The target was a hydrogenase from Sinimarinibacterium sp. CAU 1509, possibly a single domain of it: MEEMNMNDDPVSDTPPELQMFQQVLQPAESTMPLLQRIEQLVAERGFIRVDPGNVAEFDNAEGNSVLLLTADPRNNPESWDLLVILPELLKCSPTPLQVGVADPVASAKLAVRYGVRRYPALVFQRGGDAQTYVDALEGLCDWDVYRQTLVDASQKPVSRAPTVGIAVVTAGSTACH

The starting design was a 77-residue minibinder: MSRREERRRKRRKYRPGATALQAVEHDLEEGDFDEAEELLKRLKELAKIVERYGSPQYEGLEEVIEELEEELEELRR

The two are predicted to dock like this:
Amino acid sequence: MEEMNMNDDPVSDTPPELQMFQQVLQPAESTMPLLQRIEQLVAERGFIRVDPGNVAEFDNAEGNSVLLLTADPRNNPESWDLLVILPELLKCSPTPLQVGVADPVASAKLAVRYGVRRYPALVFQRGGDAQTYVDALEGLCDWDVYRQTLVDASQKPVSRAPTVGIAVVTAGSTACH
Amino acid sequence: MSRREERRRKRRKYRPGATALQAVEHDLEEGDFDEAEELLKRLKELAKIVERYGSPQYEGLEEVIEELEEELEELRR
Repeated sequence: MEEMNMNDDPVSDTPPELQMFQQVLQPAESTMPLLQRIEQLVAERGFIRVDPGNVAEFDNAEGNSVLLLTADPRNNPESWDLLVILPELLKCSPTPLQVGVADPVASAKLAVRYGVRRYPALVFQRGGDAQTYVDALEGLCDWDVYRQTLVDASQKPVSRAPTVGIAVVTAGSTACH
Repeated sequence: MSRREERRRKRRKYRPGATALQAVEHDLEEGDFDEAEELLKRLKELAKIVERYGSPQYEGLEEVIEELEEELEELRR
């Protein structure tokens, strides 16, 4: 005889109290339009969805790359600007770029890897060596800052990614508002 | 302050969207009208998506987009 218990929740791995909390908040549904735009960019522009499962392959792929880290638009609507402008911004690159986008869940897991503490963020890298980090822009920057940084990134040396940082340490290198 | 600078300051108040609007302004200044049109199309789609969440900071963004579309048409003539 089978008994009714937690195993009768047909598809959920989540404990009941956490499941109820998720239902009340509904955070995944509130990000659906952002996820749809990301999928559009993947399908139309060949961007790569990046998450912890493939980030090592993305970082180490030879050549120049840029990774967009996003946040939940309820708390960070500025992530939308990057999702709108990124295709146009890429036209300014003097070199071919591998382009990655991480959704808010993936971005939260990846941010410390690049020393990122503010969203949206663009992380510039160059694979081919043991270190791959080049530069990052954190927060919503002016258009000219994005263009200038993209152009300059192809000529900057690689280094180790910064320690998850203090805004004071990065203030002199990136002026984002 | 020039008329162009005044319009840019007015448009910066639309956050989010501020950087996208700057990109459109840049395209218009450079005469990149096809690029400006494409950005405006995407920004219009964004405005509809964002309006769905009912945030007051997006109020008026569609009107600014329409102003820029009119400016684009004037510059193309």

The binder's helix 2 began against target D81 and ran past target W143, while the preceding loop reached target P77 and E78. Helix 3 lay along target E88, V84, W80 and S30. All structures and binding changes here were computed, and none was checked by experiment.

Each mutant was compared with the reference, the best design up to that point. Edited residues belong to the binder, and the partners they touch belong to the target.

## Mutant 1: T19→K, A20→N

Both residues, early in helix 2, hydrogen-bonded to D81 through their backbones. T19 also bonded to the C141 backbone and packed against D81, L140, W143 and Y146. Predicted affinity declined sharply from the reference. No reliable pose emerged, perhaps because larger side chains crowded this close approach.

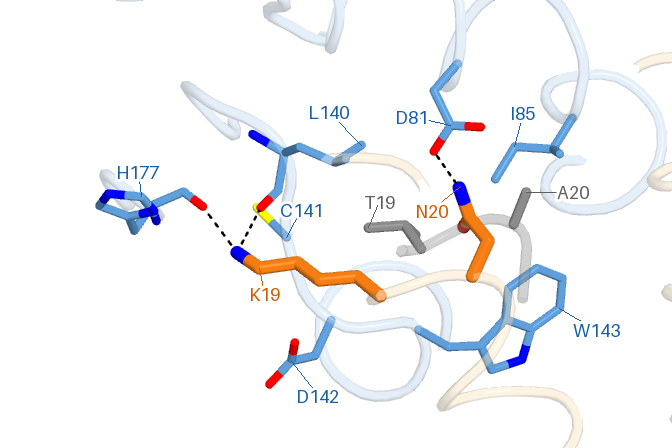
T19→K and A20→N near target D81 and W143, with old side chains gray, new ones orange and target residues blue. Throughout, dashed lines are the polar contacts of just the one model drawn; the discussion ignores those that don't recur across predictions.

## Mutant 2: Q22→M, E35→F

Q22 hydrogen-bonded to D142 and the W143 backbone, and E35 in helix 3 rested against E88. Modelled binding went far down, and the binder's placement became uncertain. Methionine cannot replace glutamine's hydrogen bonds, which may have contributed.

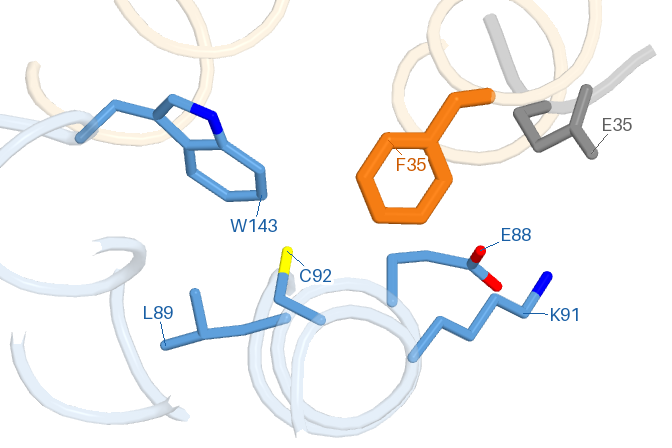
E35→F near target E88 and K91.

## Mutant 3: H26→D, L39→T

H26 in helix 2 lay against W143, and L39 in helix 3 against E88. Relative to the reference, this was predicted to be a much poorer binder. It had no dependable pose; both shorter, polar replacements probably offered less packing surface.

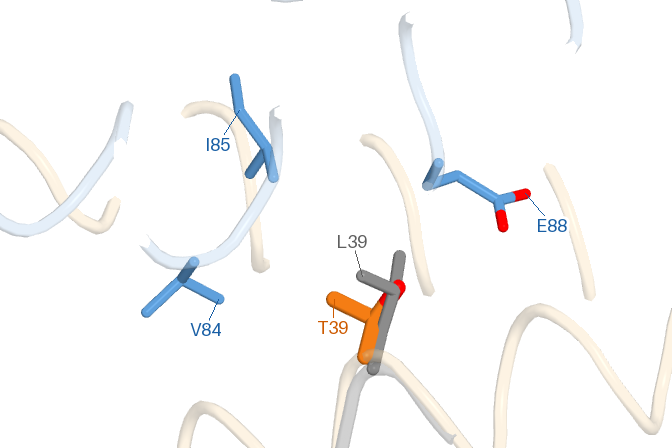
L39→T, overlaid on the reference pose, near target V84, I85 and E88.

## Mutant 4: L46→V, V50→F

In helix 3, L46 touched W80, while V50 had no steady partner. Taken together, the edits appeared to favor binding in the model, and the mutant became the reference. V46 still touched W80, and F50 reached both P77 and W80. Binder Y53 gained contact with target E29, though binder R15 lost its salt bridge to target E78. The added aromatic packing plausibly helped, but neither edit was tried alone.

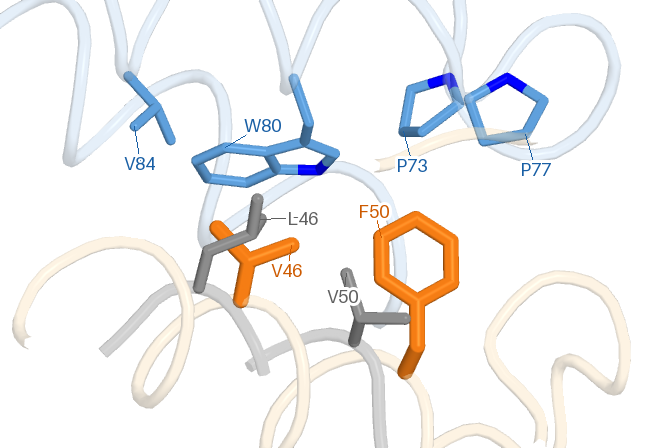
L46→V and V50→F near target P77, W80 and V84.

## Mutant 5: T19→A, H26→E

T19 bonded to D81 and C141, and both residues packed against W143. The mutant was predicted to be far less able to bind, and no trustworthy pose was found. Alanine lacks threonine's hydroxyl and glutamate lacks histidine's ring, so either could have loosened the hold around W143.

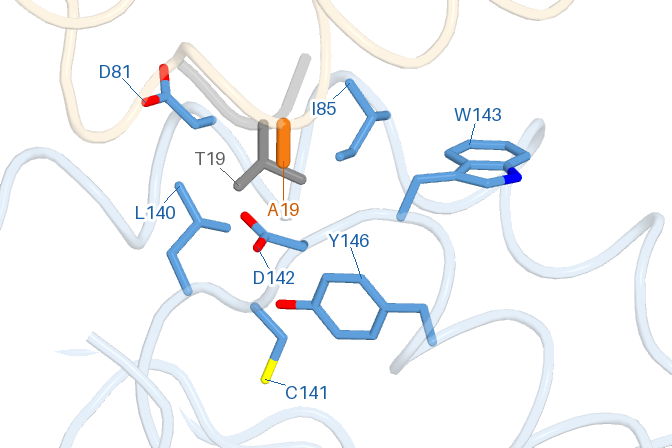
T19→A near target D81, C141 and W143.

## Mutant 6: Q22→L, F50→W

Q22 bonded to D142 and W143, while F50 covered P77 and W80. We expected much weaker binding than the reference's. The pose was unresolved. Leucine gave up the polar side chain, and tryptophan may have been too bulky.

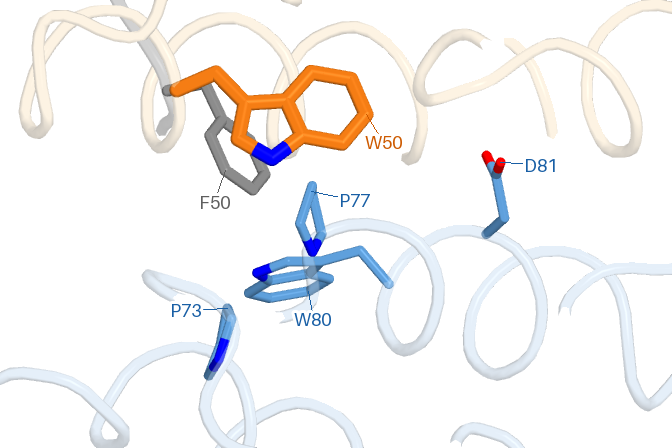
F50→W near target P77 and W80.

## Mutant 7: T19→I, I49→E

T19 bonded to the C141 backbone, and I49 in helix 3 packed on P33 and W80. Computed affinity fell steeply. The pose shifted: I19 kept its packing but lost the C141 bond, and binder F50 left target P77. E49 still met P33 and W80, nonpolar neighbours that probably suited its charge poorly.

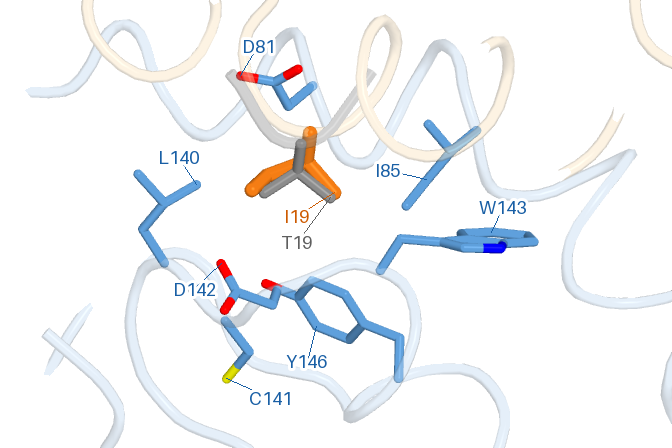
T19→I near target C141, W143 and Y146.

## Mutant 8: G17→R, Y53→N

Loop residue G17 bonded to D81 through its backbone. Y53 in helix 3 packed on E29 and S30 and bonded to the E29 backbone. Predicted binding was far below the reference's, with no credible pose. Arginine may have crowded the loop, or asparagine lacked tyrosine's reach.

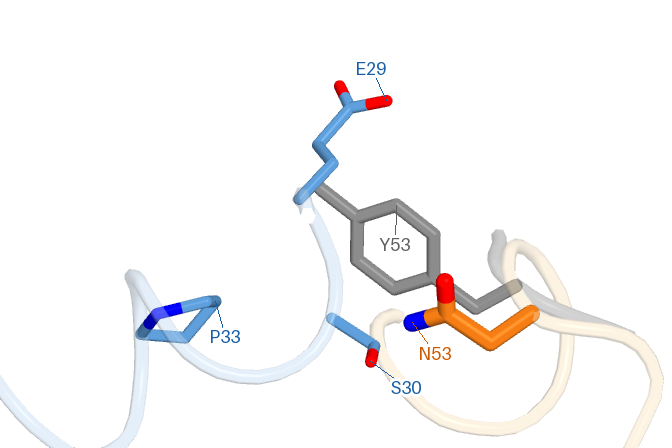
Y53→N near target E29, S30 and P33.

## Mutant 9: G17→V, G54→F

G17 made its backbone bond to D81, while G54, in the loop after helix 3, had no lasting contact. These edits made a better predicted binder, which became the reference. F54 packed on S30 and P73, likely extending the interface. V17 only grazed D81, but binder P16 gained a backbone bond to it, and binder R15 recovered its salt bridge to target E78. Either edit could have driven the gain.

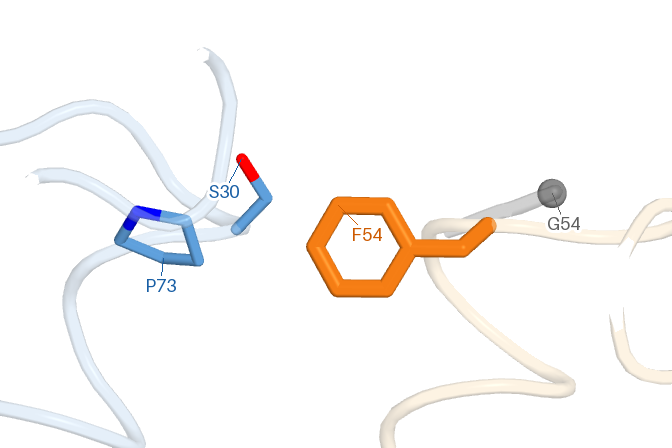
G54→F near target S30 and P73.

## Mutant 10: T19→A, H26→E

This pair was repeated on the new reference, where T19 packed on I85, W143 and Y146, and H26 on W143. In the model it strongly disfavored binding, again leaving no reliable pose. The added contacts elsewhere apparently could not compensate.

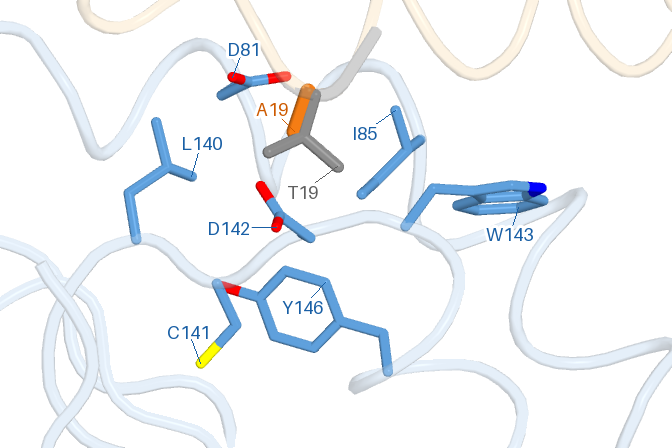
T19→A, overlaid on the reference pose, near target I85, W143 and Y146.

## Mutant 11: T19→N, Y53→K

T19 bonded to D81 and C141, and Y53 lay on E29 and S30. The mutant was predicted to bind far less well. N19 added hydrogen bonds to D81 and W143 but left Y146, while binder Q22 lost its bonds to target D142 and W143. K53 only brushed S30. The new bonds seemingly did not repay those losses.

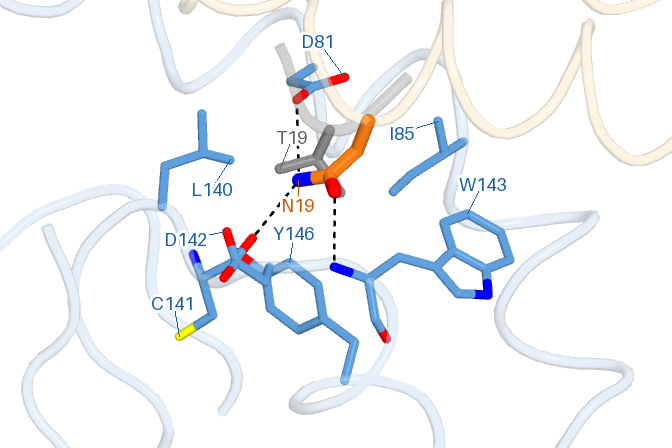
T19→N near target D81, C141 and W143.

## Mutant 12: P16→I, D27→E

Loop residue P16 touched P77 and E78 and bonded to the D81 backbone. D27 in helix 2 sat near the like-charged E88. We expected far weaker binding. The pose moved, I16 settled on I85, L140 and Y146, and E27 had no steady partner. Binder A18 and T19 lost their bonds to target D81, suggesting that proline's rigidity had kept the loop in register.

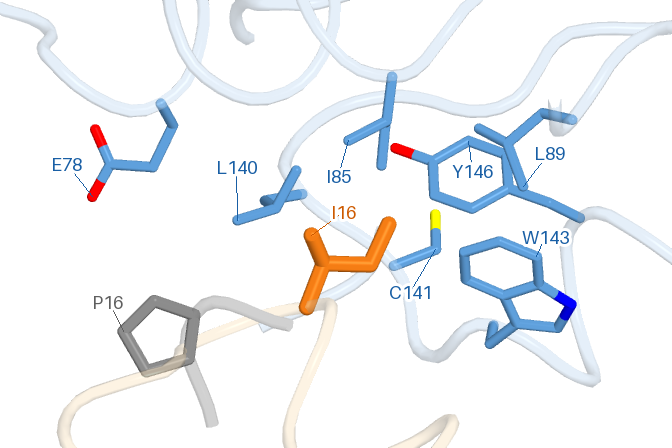
P16→I near target I85, L140 and Y146.

## Mutant 13: R42→L, F50→W

R42 in helix 3 touched V84 and sat near the like-charged R37, while F50 packed on P77 and W80. Predicted affinity declined from the reference. L42 packed on R37 and V84 without the repulsion, but W50 lost P77, and binder P16 lost its bond to target D81. Tryptophan may have fitted less well than phenylalanine.

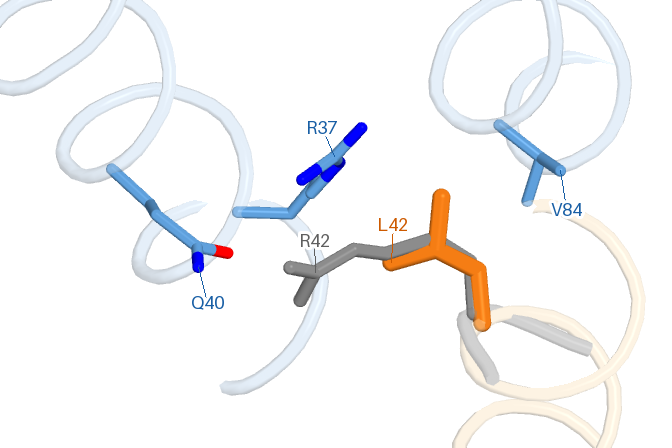
R42→L near target R37, Q40 and V84.

## Mutant 14: A23→W, L39→Y

A23 in helix 2 touched W143, and L39 packed on V84, I85 and E88. Modelled binding dropped a long way, and no convincing pose remained. Two large rings probably overfilled spaces that were already occupied.

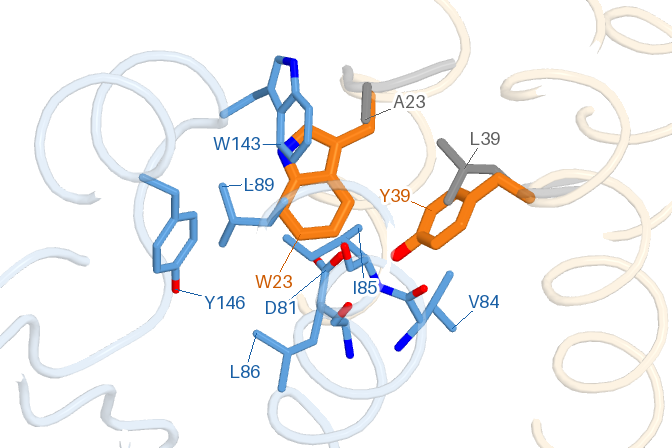
A23→W and L39→Y, overlaid on the reference pose, near target V84, I85 and W143.

## Mutant 15: T19→I, D27→R

T19 bonded to the C141 backbone, and D27 lay near E88. The mutant was a far poorer predicted binder. I19 packed broadly but lost the C141 bond, and binder Q22 lost target D142. R27 formed no salt bridge with E88 and only skimmed W143, so the charge reversal apparently offered little in return.

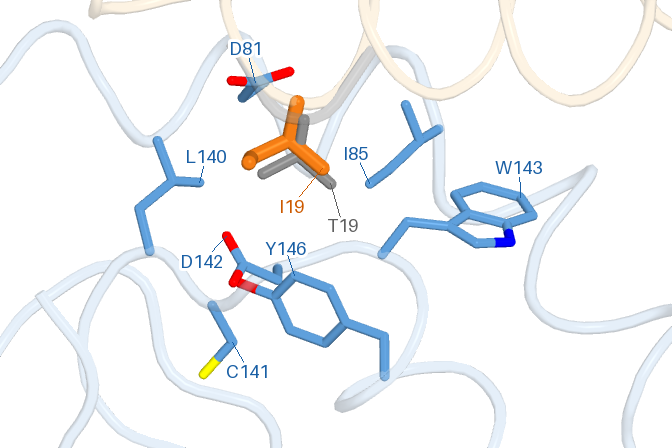
T19→I near target C141, D142 and W143.

## The resulting design

Mutant 9 was best overall, carrying G17→V, L46→V, V50→F and G54→F. It was predicted to bind far better than the start, with a confidently modelled interface.

Its sequence was: MSRREERRRKRRKYRPVATALQAVEHDLEEGDFDEAEELLKRLKEVAKIFERYFSPQYEGLEEVIEELEEELEELRR

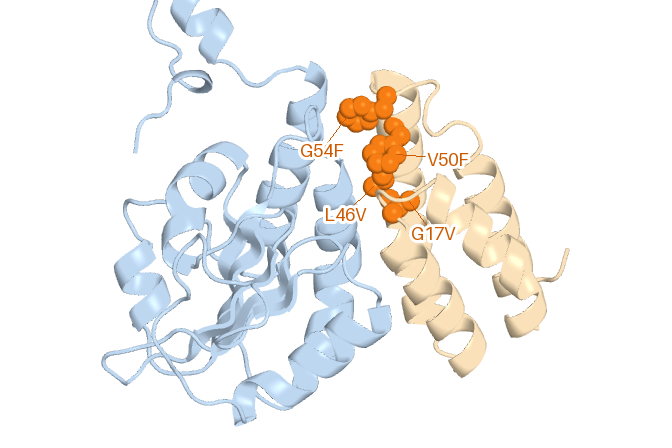
The final complex, with the target pale blue, the binder pale orange and side chains changed from the start as orange spheres.

## What this target wants

Because edits came in pairs, single-position preferences remain inferences. The predictions favored a binder whose P16 and residues 18–20 held target D81 through backbone hydrogen bonds. Position 19 appeared to need threonine, which combines a hydroxyl for target C141 with compact packing; every mutant replacing it fared far worse. Around target D142 and W143, the favored side chains were a hydrogen-bonding Q22, a small A23 and the ring of H26.

Along helix 3 and just beyond, the predictions favored nonpolar and aromatic coverage: L39 on target V84 and I85, V46, I49 and F50 around target W80, and Y53 and F54 by target S30. Both gains included a phenylalanine at a position that had lacked steady contact. The predictions argued against large rings at binder 23 and 39, tryptophan at 50, acidic residues at 26 or 49, and replacing the ring at 53. Relieving like-charge pairs did not rescue the mutants that also disturbed these contacts.